User: An arginine on one helix of my target, an HNH domain-containing protein from Gammaproteobacteria, meets acidic, basic and aromatic side chains of a 94-residue minibinder.

Target: MTTYERNQKYRNQAIAIHGDSCKACGFNFGEYYGEYAEGFIHIHHSVPVSTYEEPRALNPEVDLVPLCANCHSIVHRRKDKTLSVDELKTMIQSASGDV

Starting binder: SLALYIKIQAEGAAEAMKKAGVSVKEYIDFLKKLEEDPELFEAVMDLVREVEAKVRDKPNVSPDTPPEEYIREILAALFIIQNKTMKEKIKERQ

In silico complex, binder last:
């Protein structure tokens, strides 16, 4: 099984579990952009890789999370830190000002 | 609220596509390429970080606990970079 085929398997599992809406902000490409974008979402690897560098079996429920392009860029804004999805959700709520 | 954030995000992307003359299909295809190519994604992120530094023109704002204003500035910088990157990617395909 190639790396590409393995990544597609995990992607499909993550979408089946989480759906295709951004977990941080709720954005859905199909709802906003229409039929061509239906089912598109970026699958972010949210597993904190603490001290381990060896490959581990992914658990799509906890290790993978759908993010829209902007949220994905924000969690990777810094080279030395990846934000958690919970941190991002908190920041979005604060930045939005909930008018 | 998340609803307001979603609206701001979608309006920014739509404006960037209009300025660049990029269709929805082209934008979605570009995002798919970013997902498939980690080196391309990191190169785009390097550009985003460069533009963010220029836009911020502010001393020592902590990114670990950013204020609401800082988040809005990051979002604005990302929309500008996405527009520039879309234009460059389209030229490469021609």
């Amino acid at each position: 099984m190639t790396t590409y085929e393995r990544n597609q398997k995990y992607r499909n599992q993550a979408i089946a579990i989480h759906g295709d809406s951004c977990k941080a902000c709720g954005f859905n490409f199909g709802e906003y952009y229409g039929e061509y974008a239906e089912g598109f979402i970026h699958i972010h690897h949210s597993v904190p890789v603490s001290t381990y560098e060896e490959p581990r079996a992914l658990n799509p429920e906890v290790d993978l999370v759908p993010l829209c392009a902007n949220c994905h860029s924000i969690v990777h804004r810094r080279k030395d830190k990846t934000l958690s999805v919970d941190e991002l959700k908190t920041m979005i709520q604060s930045a939005s000002g909930d008018v | 609220s998340l609803a307001l954030y979603i609206k701001i995000q979608a309006e920014g992307a739509a404006e960037a596509m209009k300025k660049a003359g990029v269709s929805v299909k082209e934008y979605i295809d570009f995002l798919k390429k970013l997902e498939e190519d980690p080196e391309l994604f990191e190169a785009v992120m390097d550009l985003v970080r460069e533009v963010e530094a220029k836009v911020r023109d502010k001393p020592n704002v902590s990114p670990d606990t950013p204020p609401e204003e800082y988040i809005r500035e990051i979002l604005a910088a990302l929309f500008i970079i996405q527009n520039k990157t879309m234009k460059e990617k389209i030229k490469e395909r021609q």

What do the binder substitutions Phe41→Arg and Glu68→Tyr do?

Expert: All structures and binding effects here are computed, not measured, however plausible they seem. This pair is predicted to be tolerated. Position 41 stops resting against target His72 and His76, while position 68 still touches target Ala95. New contacts from binder Leu31 and Met45 may compensate. The start remains the running best, which each variant builds on and is compared with until one improves on it.

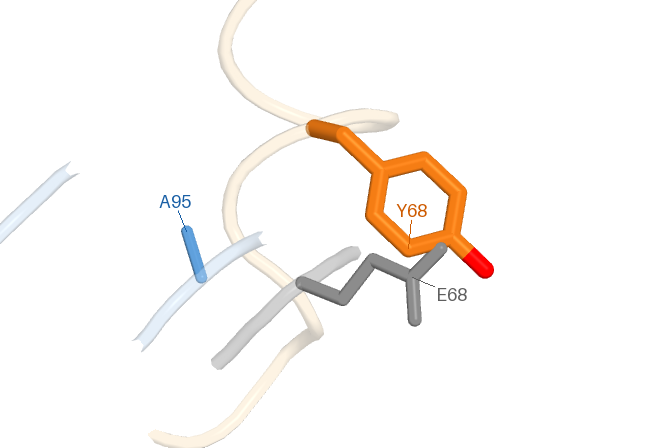
Glu68→Tyr beside target Ala95, with the old binder overlaid on the new pose (old side chain gray, new orange, target blue). In every panel, a dashed line is a polar contact in that particular model; the text counts only contacts that most of the models share.

User: What about Arg49→Gln with Gln82→Glu?

Expert: Predicted affinity is about the same. Binder Arg49 hydrogen-bonds to the backbone of target His76 and Arg77; glutamine keeps the Arg77 bond and still lies against target Lys79. Position 82 loses only glancing contacts.

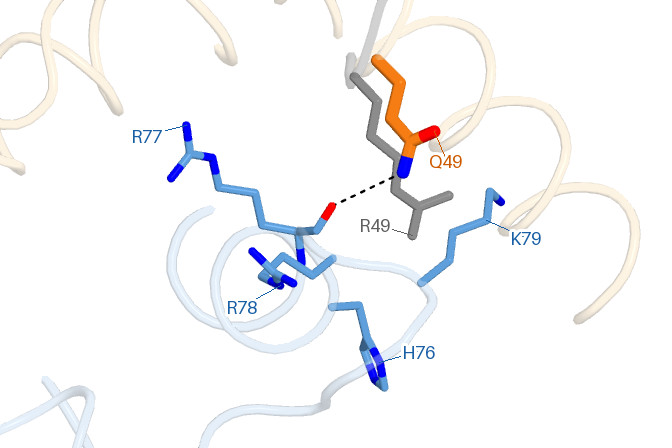
Arg49→Gln with target His76 through Lys79.

User: And Tyr27→Arg with Glu35→Ser?

Expert: This variant is expected to be a far weaker binder. In the running best, Tyr27 lies against target Tyr33, and Glu35 forms a salt bridge with target Arg11. The variant cannot be placed reliably, so its contacts are unknown and neither substitution can be singled out.

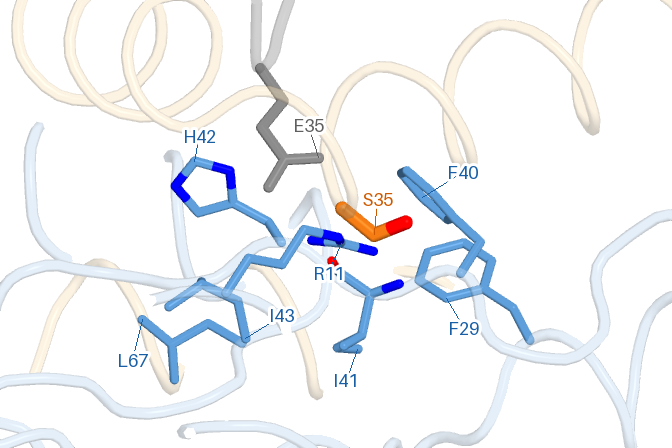
Glu35→Ser overlaid on the earlier pose, near target Arg11 and His42.

User: How do Ile6→Gln and Ile81→Thr fare?

Expert: They are expected to enhance affinity, and both enter the running best. Ile6, in the binder's first helix, nestles against target Cys25, Gly26 and Phe27; glutamine instead hydrogen-bonds to the Cys25 backbone. An amide plausibly suits this loop's available backbone groups. Position 81 has no lasting target contact either way, though an indirect contribution remains possible.

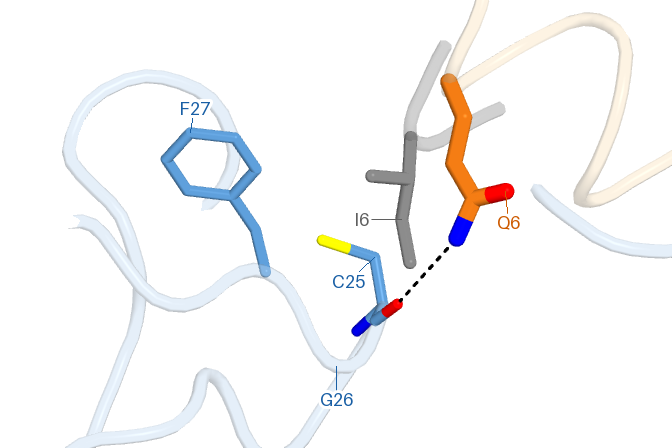
Ile6→Gln with target Cys25, Gly26 and Phe27.

User: What about Ala20→Asn with Arg56→Tyr?

Expert: No real change in affinity is predicted, so neither is kept. Tyrosine removes a positive charge near target Arg77 but forms no lasting contact, and position 20 stays out of the interface.

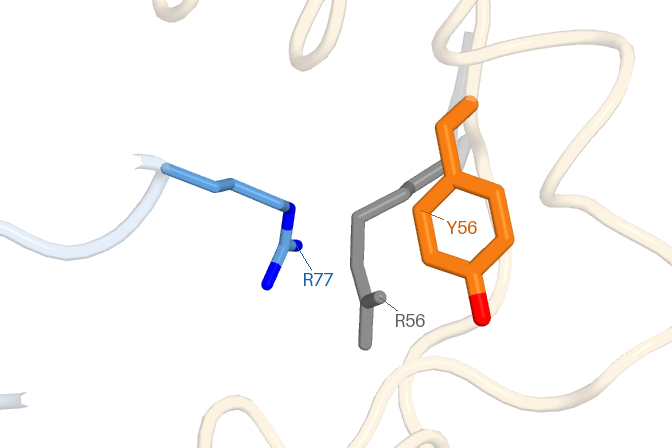
Arg56→Tyr near target Arg77.

User: And Glu35→Arg with Phe41→Gln?

Expert: These are predicted to be severely damaging. Binder Glu35 touches target His42, and Phe41 meets target His72 and His76, whereas the variant has no dependable placement. Replacing Phe41 is tolerated in the first variant, which casts suspicion on Arg35 or the combination.

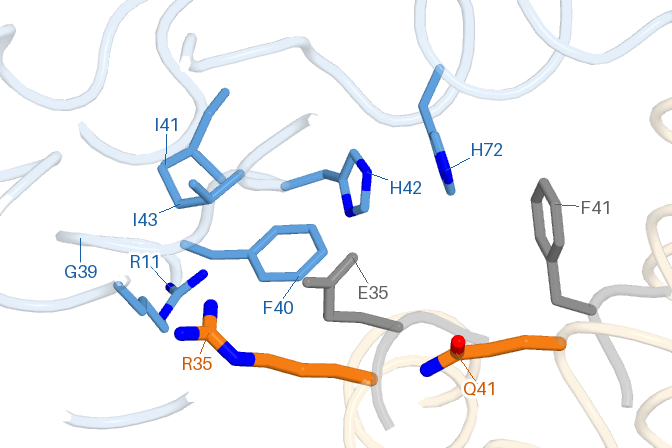
Glu35→Arg and Phe41→Gln overlaid on the earlier pose, near target Arg11, His42 and His72.

User: What happens with Arg49→Trp and Glu52→Gln?

Expert: The variant is predicted to bind more weakly. Tryptophan leans on target Arg78 and Lys79 but loses the hydrogen bond to the target His76 backbone. Position 52 trades its salt bridge with target Arg77 for a hydrogen bond to the target Ser73 backbone. Losing that charge pair may contribute.

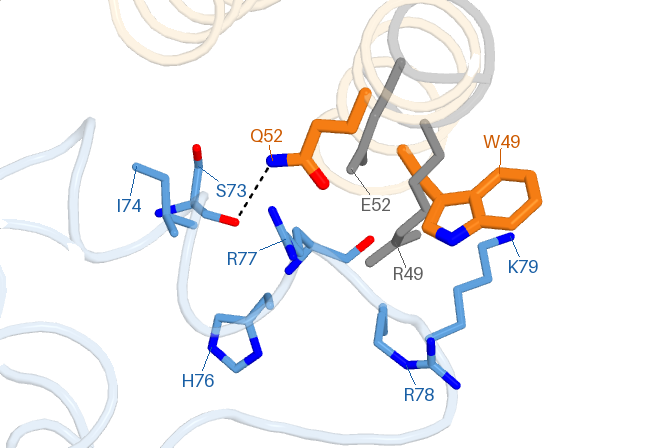
Arg49→Trp and Glu52→Gln with target Ser73, His76, Arg77 and Lys79.

User: Suppose Glu52→Gln comes with Tyr27→Asp?

Expert: That is expected to reduce affinity sharply. No trustworthy arrangement emerges. Besides neutralizing a partner of target Arg77, it replaces the ring against target Tyr33 with a carboxylate, which is generally costly to bury.

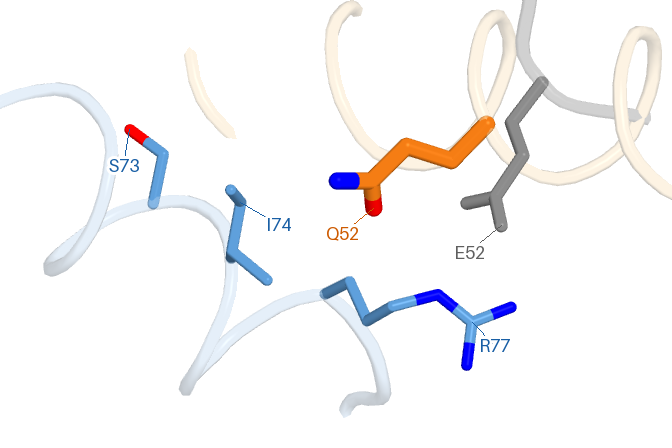
Glu52→Gln overlaid on the earlier pose, near target Ser73, Ile74 and Arg77.

User: What about Val55→Gly with Asn83→Asp?

Expert: This variant is predicted to bind far more tightly and becomes the running best. Asn83, in the binder's fourth helix, has no lasting target contact, but aspartate forms a salt bridge with target Arg77. The binder also shifts, and its Arg56 no longer crowds that arginine. Better charge matching is a likely reason, although Gly55, which makes no lasting contact, could help by letting its loop adjust.

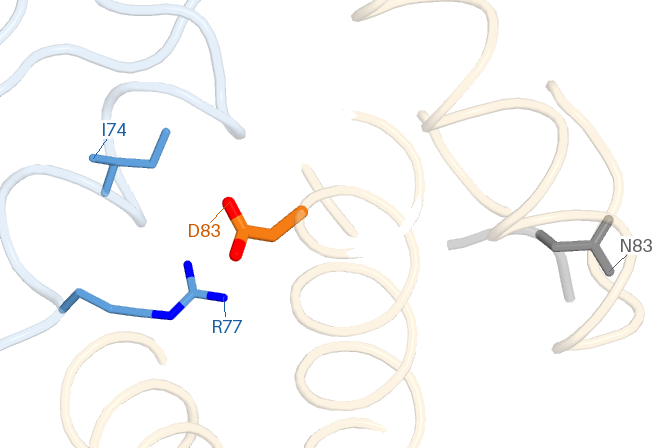
Asn83→Asp near target Ile74 and Arg77, with the old binder overlaid on the new pose.

User: And Ala13→Phe with Phe79→Val?

Expert: The pair is expected to hurt. Position 13 only grazes target Tyr33 either way. Phe79 sits against target Ala69 and Ser73, while the smaller valine meets target Asn70 and Ser73. Hydrogen bonds to target Ser96 and Tyr36 also disappear, suggesting a wider disturbance.

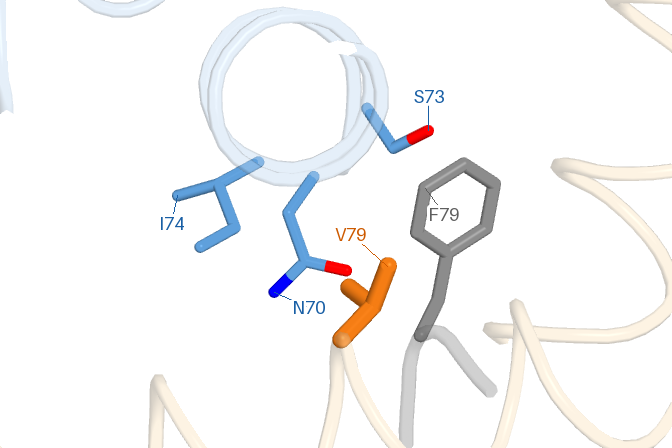
Phe79→Val near target Asn70 and Ser73, with the old binder overlaid on the new pose.

User: How about Glu35→Lys with Arg49→Tyr?

Expert: They are predicted to be tolerated, leaving the running best unchanged. Lysine faces target Arg11 with like charge but lies against target Phe40 and His42. Tyrosine touches target Lys79 without arginine's hydrogen bonds, and binder Asp83 loses its salt bridge. The contacts do not explain why these losses cost so little.

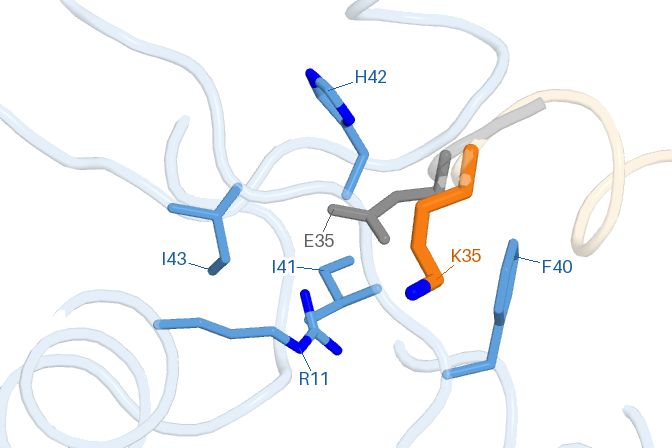
Glu35→Lys with target Arg11, Phe40 and His42.

User: What do Val48→Leu and Phe79→Leu do?

Expert: Affinity is expected to hold steady, and neither is kept. Position 48 now only brushes target Arg77, and position 79 keeps target Ser73 while losing Ala69. A ring at 79 seems dispensable.

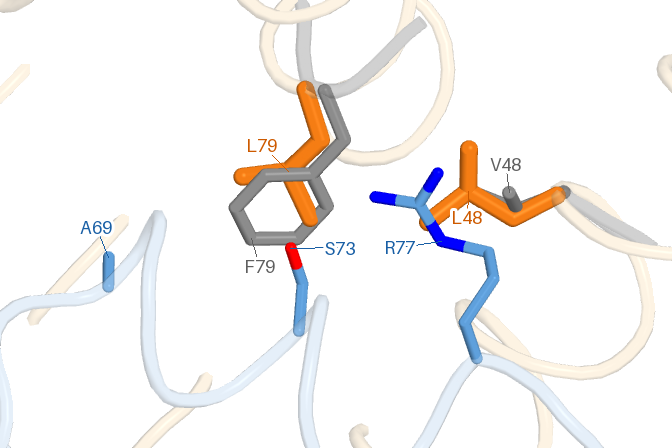
Phe79→Leu and Val48→Leu with target Ala69, Ser73 and Arg77.

User: And Tyr5→Lys with Gln9→Arg?

Expert: Much weaker binding is predicted. Lysine gains a salt bridge with target Asp98, and arginine a hydrogen bond to target Asn70. However, tyrosine's contact with target Cys25 goes, as do hydrogen bonds from binder Ser1, Gln6 and Lys25. The new polar links apparently cannot replace the first helix's original fit.

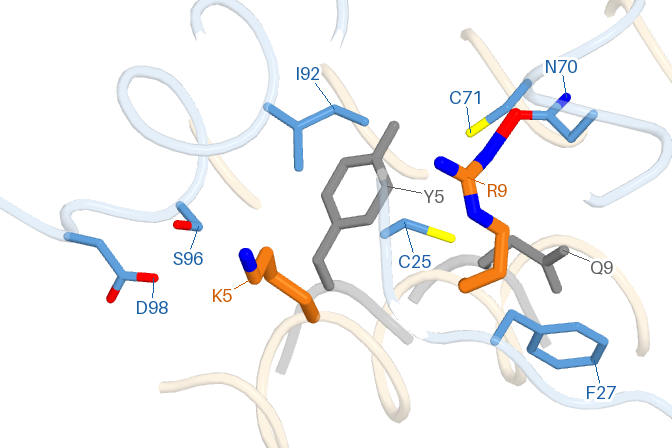
Tyr5→Lys and Gln9→Arg with target Cys25, Asn70, Ile92 and Asp98.

User: What about Glu52→Asp with Phe79→Ile?

Expert: The predicted effect is neutral, so the running best stands. The shorter acid still pairs with target Arg77, and isoleucine, like leucine, keeps target Ser73 but not Ala69.

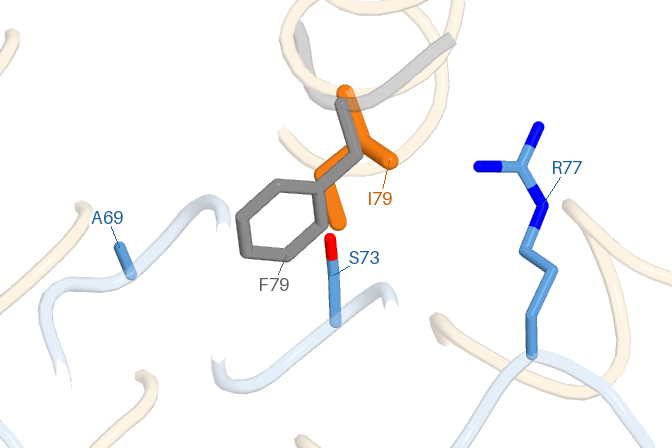
Phe79→Ile with target Ala69, Ser73 and Arg77.

User: How do Ala10→Trp and Tyr27→Val fare?

Expert: They are expected to hurt badly. Binder Ala10 and Tyr27 fit against target Tyr32 and Tyr33 respectively, while the variant's placement is uncertain. Tryptophan may be too bulky for the first spot, valine too short for the second, or both.

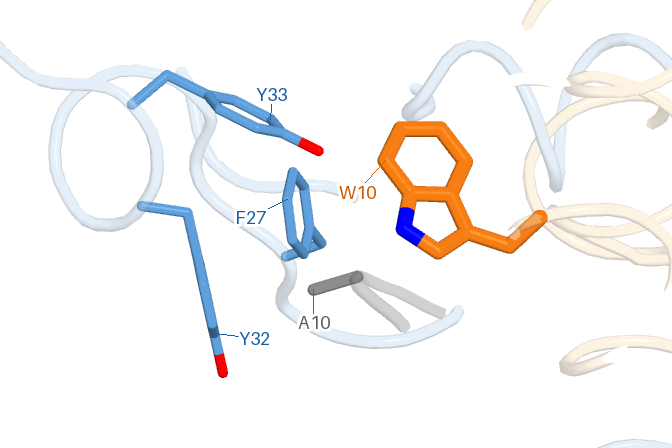
Ala10→Trp overlaid on the earlier pose, near target Phe27, Tyr32 and Tyr33.

User: And Leu31→Arg with Phe79→Lys?

Expert: This is expected to be a much weaker binder. Leu31 nestles among target Phe29, Phe40 and Ala69, and binder Phe79 also meets Ala69. No reliable complex emerges, plausibly because charged groups give up favorable hydration against this nonpolar patch.

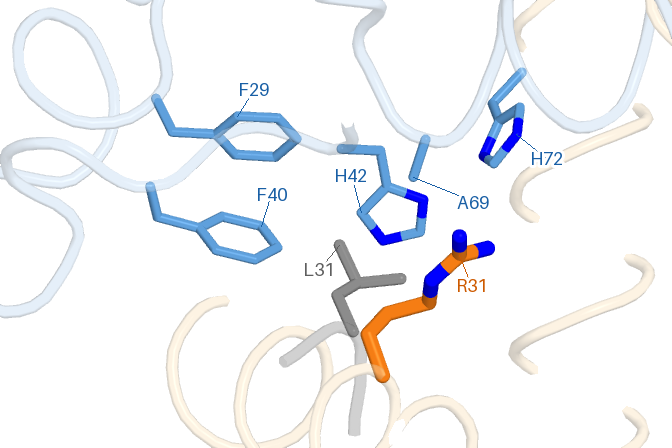
Leu31→Arg overlaid on the earlier pose, near target Phe29, Phe40 and Ala69.

User: What about Arg49→Gln with Gln82→Asn?

Expert: The pair is expected to reduce affinity. Position 49 loses its hydrogen bond to target His76 and its contact with target Arg78, and the shorter Asn82 hardly reaches target Asn70. Arg49→Gln is tolerated in an earlier pairing, so Asn82 or the changed background may be responsible.

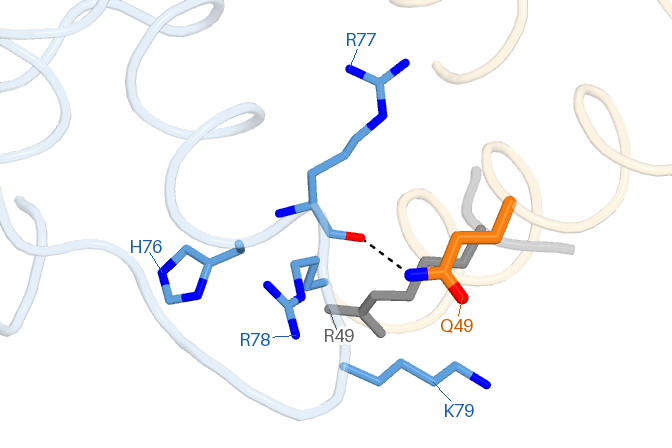
Arg49→Gln beside target His76, Arg77, Arg78 and Lys79.

User: Which design is best overall?

Expert: The one carrying Ile6→Gln, Val55→Gly, Ile81→Thr and Asn83→Asp. It is predicted to bind far more tightly than the start, with a confidently modelled interface.

Final binder: SLALYQKIQAEGAAEAMKKAGVSVKEYIDFLKKLEEDPELFEAVMDLVREVEAKGRDKPNVSPDTPPEEYIREILAALFITQDKTMKEKIKERQ

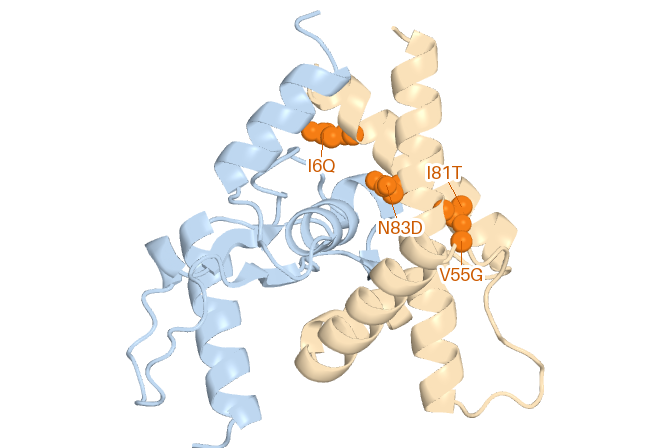
The final complex, with the target pale blue, the binder pale orange and the substituted side chains as orange spheres.

User: What does this target want from a binder?

Expert: The predictions favor acids around target Arg77: glutamate or aspartate at binder position 52, and aspartate at 83, whose gain comes together with Gly55. Near target Cys25 they favor binder Tyr5 and a hydrogen-bonding Gln6, introduced alongside Thr81.

Against the target's aromatic patch, they favor keeping the binder's small Ala10, aromatic Tyr27 and nonpolar Leu31. Binder position 79 accepts phenylalanine, leucine or isoleucine, while 35, 41 and 49 tolerate replacement in some pairings only.

They argue against replacing binder Tyr27, adding bulk at 10, or placing positive charges at 5 and 9 or at 31 and 79. Because the substitutions all come in pairs, each single-position preference remains an inference.